Substitutions in a nanobody against an ETS domain-containing protein

The starting design was a 121-residue nanobody (VHH) set against an ETS domain-containing protein from Protostomia, with CDR2 and CDR3 making most of the contact. The effects described here come from structure prediction, with both structures and outcomes computed, and may not reflect real binding.

Target sequence: GSGPIQLWQFLLELLMDATCQNFICWTGDGWEFKLTDPDEVAKKWGARKNKPKMNYEKLSRGLRYYYDKNIIHKTSGKRYVYRFVCDMEGLLGGCTPGRLFQIYGLTPQSDKEGGEM

Starting design: EVQLVESGGGLVQAGGSLRLSCAASGRTDDIFATGWFRQAPGKERTFVARIMSITGSTYYADSVKGRFTISRDNAKNTVYLQMNSLKPEDTAIYYCAALLIRPPLKMSDYWGQGTQVTVSS

Numbering runs sequentially along each chain and follows no antibody scheme. Phe32 of CDR1 and residues 52 to 55 of CDR2 lay along the target helix carrying Gln9, Glu13 and Met16, and the binder's Ser57 hydrogen-bonded to the target's Asp17. In CDR3, Ile101 and Pro103 met the target's Trp8, while Leu105 rested against its Trp31, Phe84 and Cys86. The binder's Phe37, Phe47, Leu99 and Asp109 gathered around the target's Tyr104. Each variant was made from the baseline, the best design up to that point, and compared with it.

If Leu99Thr were made, the model indicated, binding would probably be badly compromised. This CDR3 leucine had leaned on the target's Tyr104, and with threonine the binder could not be placed reliably. A shorter side chain bearing a hydroxyl may have been too polar for this spot beside an aromatic ring.

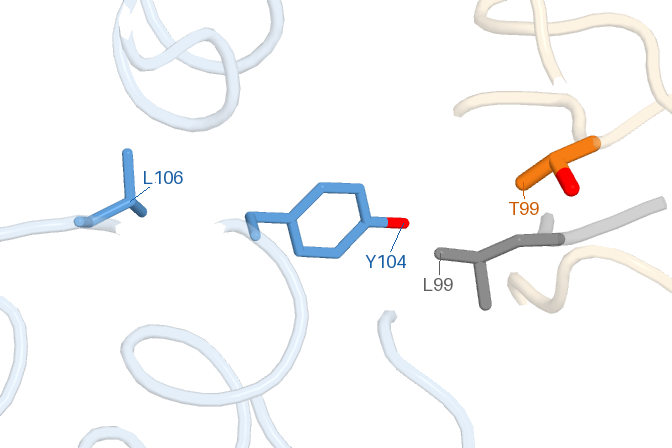
Leu99Thr beside the target's Tyr104 and Leu106, with the old side chain in gray, the new one in orange and target residues in blue. Each close-up shows one of several predicted models, with close polar atoms joined by dashes; the text counts only contacts that most of the models share.

With Pro104Gly engineered into CDR3, the target was predicted to find the binder a tighter partner. Proline had lain against the target's Val85 and Asp87. Glycine made a backbone-to-backbone hydrogen bond with Asp87, and the binder's Lys106 gained a salt bridge to the same residue. In exchange, the binder's Leu105 gave up its backbone bonds to Val85 and Asp87, and its Phe32 left the target's Gln9. Glycine's flexibility and free amide hydrogen plausibly let the loop settle better. This variant became the baseline.

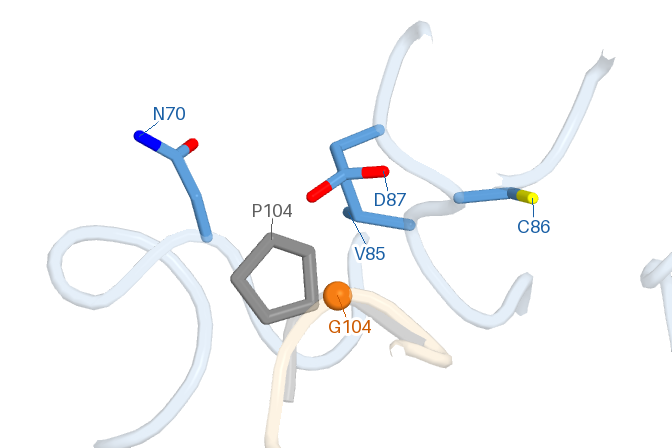
Pro104Gly with the target's Asn70, Val85, Cys86 and Asp87.

Carrying Lys106Arg/Asp109Thr, the binder was essentially unchanged in predicted binding. Arginine preserved lysine's contact and salt bridge with the target's Asp87, while threonine only grazed the target's Tyr104, where aspartate had rested. The separate effects of these CDR3 substitutions could not be told apart, and neither was kept.

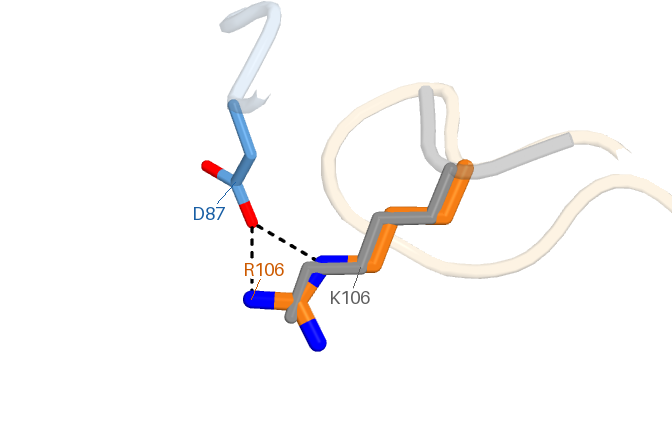
Lys106Arg with the target's Asp87.

Against the baseline, Asp29Ser likely tied on binding. The CDR1 aspartate had hydrogen-bonded to the backbone of the target's Gly3, whereas serine just brushed Gly1 to Gly3. Elsewhere, the binder's Leu105 reached the target's Cys95 and its Met52 left the target's Met16. A bond to a presumably mobile chain end may have been worth little. Asp29 stayed.

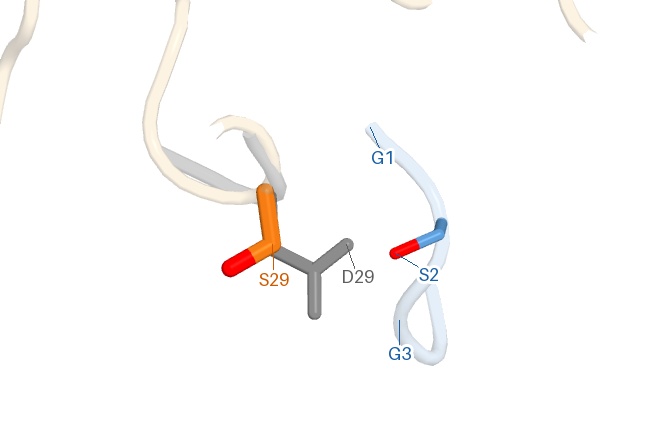
Asp29Ser near the target's Gly1, Ser2 and Gly3.

Where Leu105Asn was made, predicted affinity fell steeply. This CDR3 leucine had nestled among the target's Trp31, Phe84 and Cys86, and the variant had no dependable binding position. That largely nonpolar patch probably offered an amide little to replace the water it would have to shed.

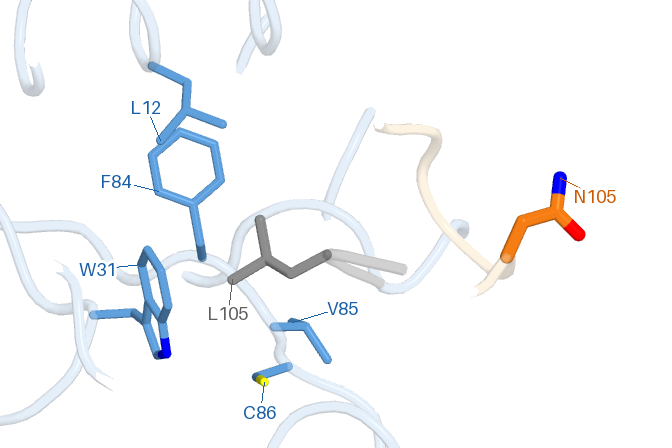
Leu105Asn, laid onto the earlier design's pose, with the target's Leu12, Trp31, Phe84, Val85 and Cys86.

Per the model, Leu105Met probably impaired recognition of the target severely. Methionine left the Trp31, Phe84 and Cys86 patch and only skimmed the target's Leu91. The binder's Met107 picked up the target's Leu92, but its Lys106 lost the salt bridge, and its Met52 and Tyr59 parted from the target's Met16 and Thr107, respectively. Hydrophobicity alone was apparently insufficient, which suggested that leucine's branched shape mattered too.

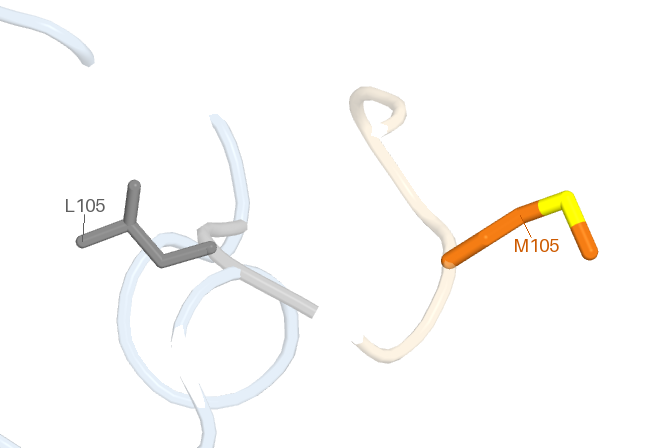
Leu105Met, with the old binder laid onto the new pose and no target residue close enough to be drawn.

If Leu99Pro were made, binding would probably be greatly weakened. Leucine's contact with the target's Tyr104 gave way to a complex the model could not settle. Proline is nonpolar, but it lacks an amide hydrogen and constrains the backbone, so it may have distorted the base of CDR3.

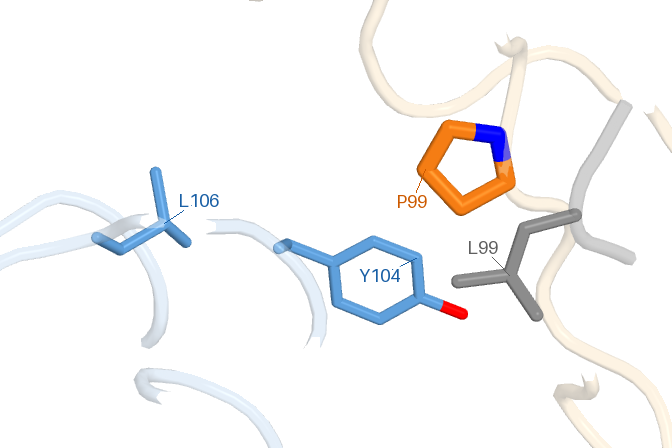
Leu99Pro beside the target's Tyr104 and Leu106.

With Met52Tyr in CDR2, the target was expected to find the binder a tighter partner. Tyrosine retained methionine's contacts with the target's Glu13, Met16 and Leu106 and added a hydrogen bond to the Met16 backbone. The ring seemed to cover the same surface while its hydroxyl reached a polar group that methionine could not use. The substitution joined Pro104Gly in the baseline.

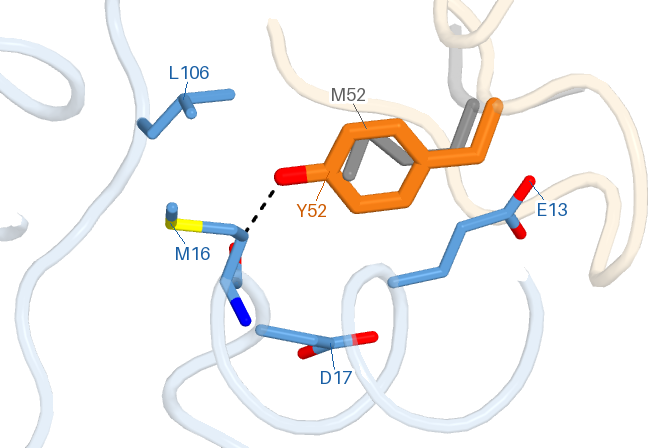
Met52Tyr with the target's Glu13, Met16, Asp17 and Leu106.

Carrying Lys106Arg alone, the binder was heavily impaired in predicted binding. Lysine had formed a salt bridge with the target's Asp87, and the arginine variant found no reliable placement. The contacts did not explain this, since arginine had kept that bridge when paired with Asp109Thr before Tyr52 was present. Its effect may depend on the surrounding sequence.

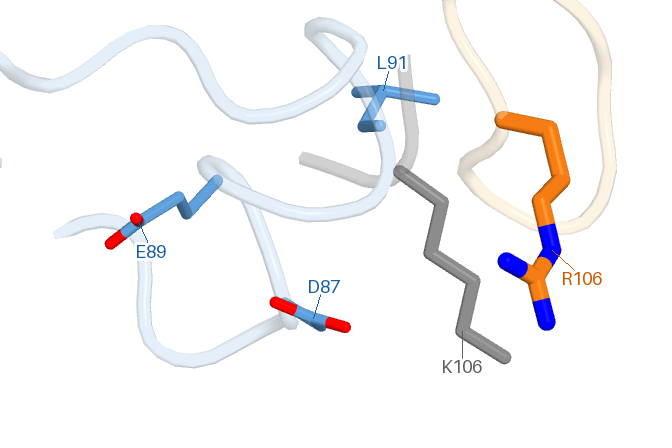
Lys106Arg with the target's Asp87, Glu89 and Leu91.

Against the baseline, Phe32Leu/Arg50Thr likely lost on binding by a wide margin. The binder's Phe32 had covered the target's Leu12, Glu13 and Met16, and its Arg50, in CDR2, had touched the target's Leu106. No trustworthy arrangement emerged for the variant. Both substitutions removed bulk, and either or both could have been responsible.

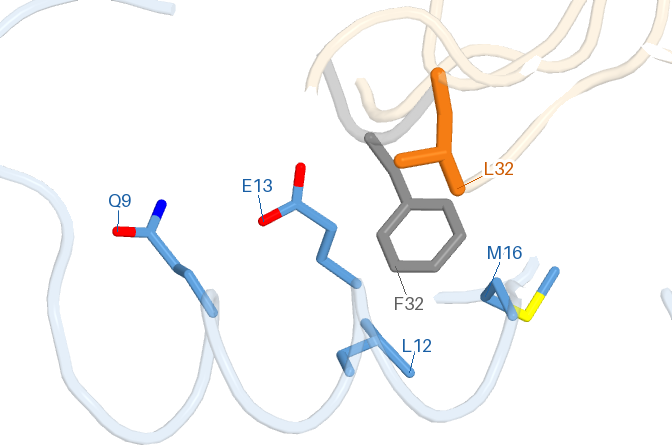
Phe32Leu with the target's Gln9, Leu12, Glu13 and Met16.

Where Ser53Arg/Asp109Thr was made, predicted affinity climbed. In CDR2, arginine kept serine's backbone hydrogen bond to the target's Glu13 and reached Gln9 with a new hydrogen bond. In CDR3, threonine lay against the target's Tyr104 and hydrogen-bonded to it, where the baseline's aspartate had made only glancing contact. The binder's Asp29 also gained a backbone bond to the target's Gln9. Added polar contacts on both sides of the interface offered a plausible explanation, though neither substitution was tested alone. Both entered the baseline.

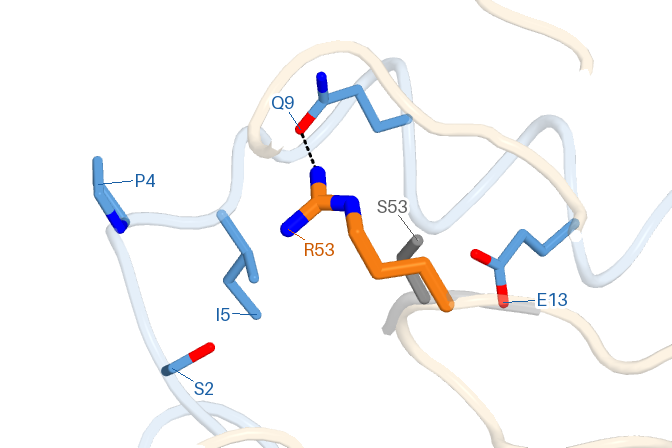
Ser53Arg with the target's Ser2, Pro4, Ile5, Gln9 and Glu13.

Per the model, Asp29Ile/Thr34Asn probably did great harm to recognition. In CDR1, Asp29 had touched the target's Pro4 and bonded to Gln9 through its backbone, while Thr34 had no consistent target contact. The variant could not be positioned with any certainty. Serine had earlier been tolerated at 29, so isoleucine's nonpolar bulk or a structural effect at 34 was a possible cause, but the pair left this unresolved.

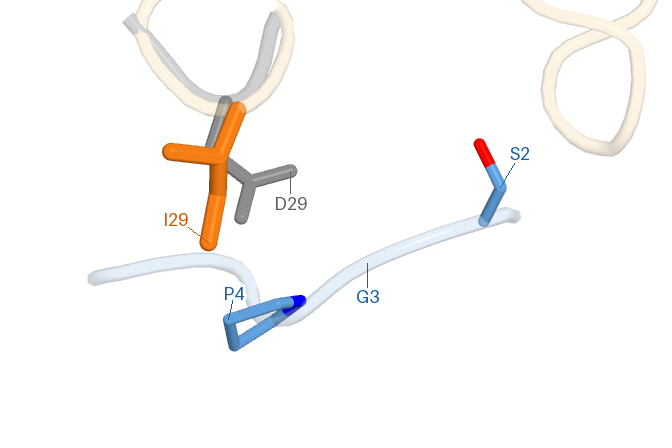
Asp29Ile, laid onto the earlier design's pose, near the target's Ser2, Gly3 and Pro4.

If Leu99Tyr/Leu105Ile were made, binding would probably be severely compromised. The binder's Leu99 had met the target's Tyr104, and its Leu105 the patch around Trp31; with both replaced, no convincing complex formed. Tyrosine adds bulk and a hydroxyl, and isoleucine branches closer to the backbone. Both positions had already been sensitive, so neither change could be singled out.

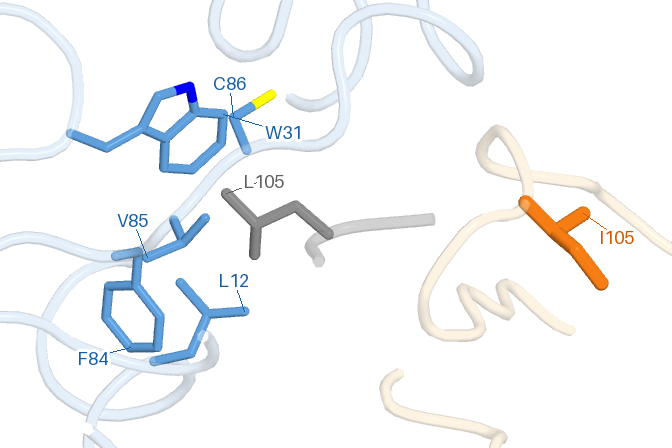
Leu105Ile, laid onto the earlier design's pose, with the target's Leu12, Trp31, Phe84, Val85 and Cys86.

With Ser57Thr in CDR2, the target was predicted to find the binder a much looser partner. Serine's hydrogen bond to the target's Asp17 vanished, and threonine held no lasting contact. The binder shifted, its Met107 trading the target's Phe101 for Leu91. Threonine retains a hydroxyl, so its extra methyl group may have prevented the geometry that the bond required.

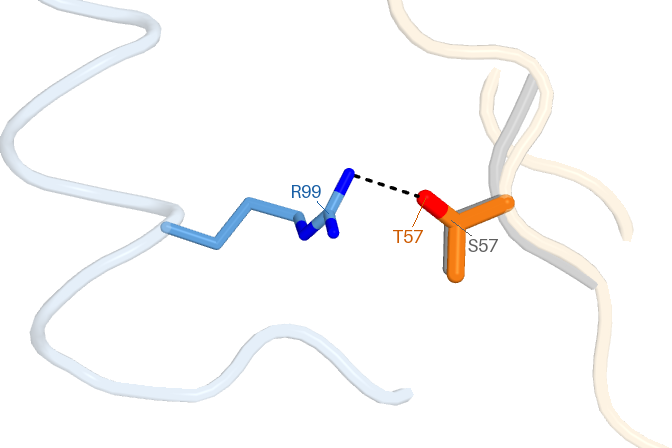
Ser57Thr, with the old binder laid onto the new pose and the target's Arg99 shown.

Carrying Phe32Leu/Met107Glu, the binder was far weaker in predicted binding. Phenylalanine had spanned the target's Leu12, Glu13, Met16, Phe101 and Leu106, of which leucine retained only Glu13 and Met16. Methionine in CDR3 had rested on the target's Leu100 and Phe101, while glutamate found no steady partner. As the binder moved, its Pro103 left the target's Trp8 and Ile71, and its Gly104 lost the bond to Asp87. New contacts from its Tyr52 to the target's Asp17, and its Ile101 to Leu91 and Leu92, did not compensate. Lost aromatic surface and a charge facing nonpolar residues could each have contributed.

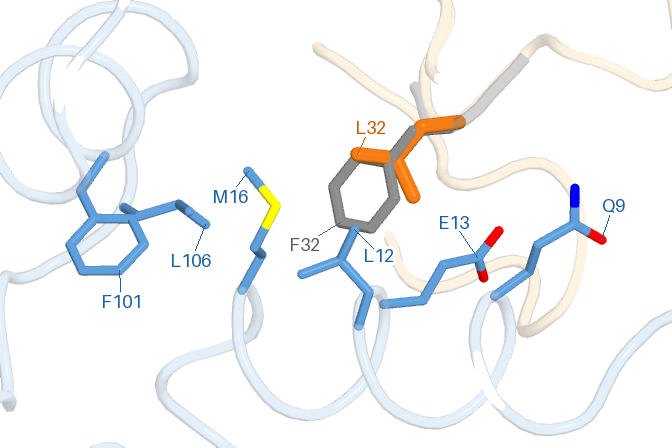
Phe32Leu with the target's Gln9, Leu12, Glu13, Met16, Phe101 and Leu106.

Against the baseline, Arg50His likely lost heavily on binding. The CDR2 arginine had only lightly touched the target's Met16 and the stretch from Tyr104 to Thr107, yet the histidine variant had no well-defined placement. Such faint contacts did not account for the result. Arginine's charge, or support it gave to the binder's own loops, may have mattered.

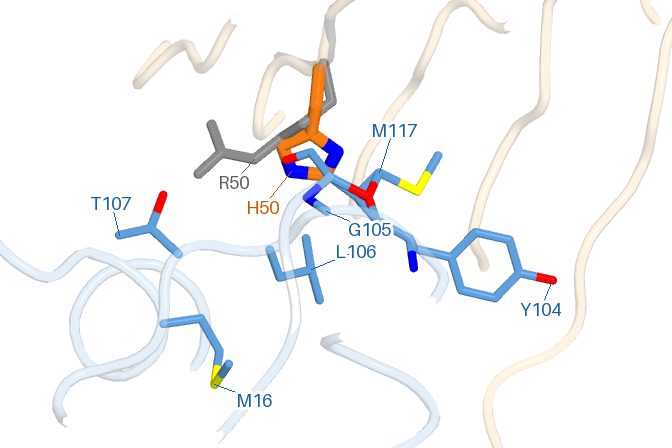
Arg50His, laid onto the earlier design's pose, with the target's Met16, Tyr104 to Thr107, and Met117.

Where Ile54Gly was made, computed affinity dropped sharply. This CDR2 isoleucine had fitted against the target's Ile5, Gln9, Phe10, Glu13 and Arg48, with its backbone bonding to Glu13 and Arg48. The glycine variant did not dock reliably. Removing the side chain probably emptied that niche and loosened the backbone that supplied the hydrogen bonds.

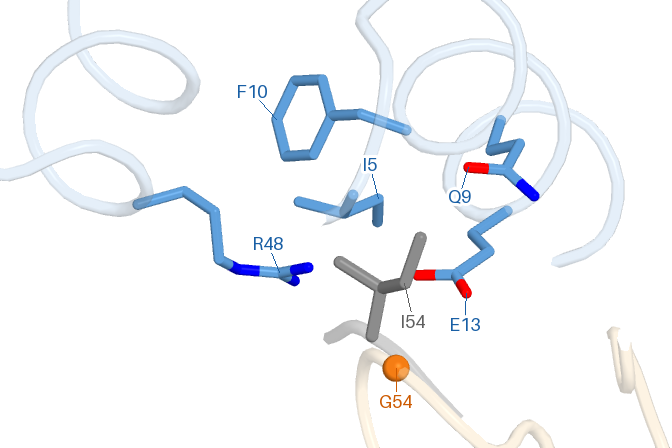
Ile54Gly with the target's Ile5, Gln9, Phe10, Glu13 and Arg48.

Per the model, Gly35Ala probably left recognition of the target intact. Neither residue at this CDR1 position made persistent contact with the target, so the added methyl group appeared to be accommodated without benefit. It was not carried forward.

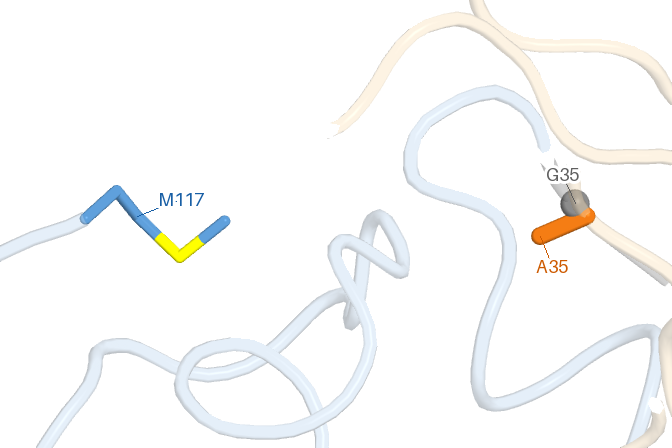
Gly35Ala with the target's Met117.

If Leu99Val were made, binding would probably be about the same. Valine exchanged leucine's contact with the target's Tyr104 for one with the target's Leu106. Valine is close to threonine in shape, so the contrast suggested that this position wanted a nonpolar side chain without proline's backbone constraint, although those variants came from earlier baselines. Leu99 was retained.

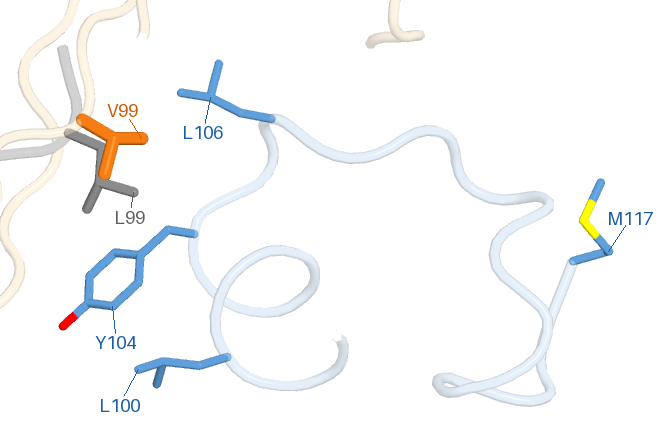
Leu99Val with the target's Leu100, Tyr104, Leu106 and Met117.

The best design overall carried Met52Tyr/Ser53Arg/Pro104Gly/Asp109Thr. It was predicted to bind far better than the starting design, and its interface was modelled with confidence.

Final design: EVQLVESGGGLVQAGGSLRLSCAASGRTDDIFATGWFRQAPGKERTFVARIYRITGSTYYADSVKGRFTISRDNAKNTVYLQMNSLKPEDTAIYYCAALLIRPGLKMSTYWGQGTQVTVSS

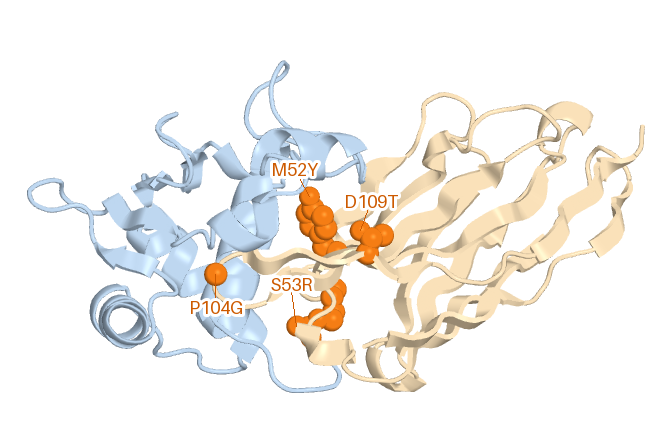
The whole final complex, with the target in pale blue, the binder in pale orange and the side chains that differ from the start as orange spheres.

Along the target's helix from Gln9 to Met16 and the adjoining Asp17, the predictions favored close nonpolar contact edged with hydrogen bonds. On the binder, that meant isoleucine at 54, tyrosine at 52 to reach the target's Met16 backbone, and a small serine at 57 for its Asp17. The binder's Thr55 bonded to the target's Glu13 but was never varied. Phenylalanine at 32 and arginine at 53 also belonged to the favored design, though both positions were changed only in pairs.

In CDR3, the predictions favored leucine at 105 for the target's Trp31, Phe84 and Cys86, flanked by glycine at 104 and lysine at 106 to engage its Asp87. Near the target's Tyr104 and Leu106, they favored leucine or valine at binder position 99. Methionine at 107 and threonine at 109 were supported only by paired substitutions.

The predictions argued against asparagine or methionine at binder position 105, threonine or proline at 99, glycine at 54 and histidine at 50. Even conservative changes were risky, including threonine at 57 and, depending on context, arginine at 106. The modelled gains came from designs that kept the nonpolar anchors and added polar contacts beside them.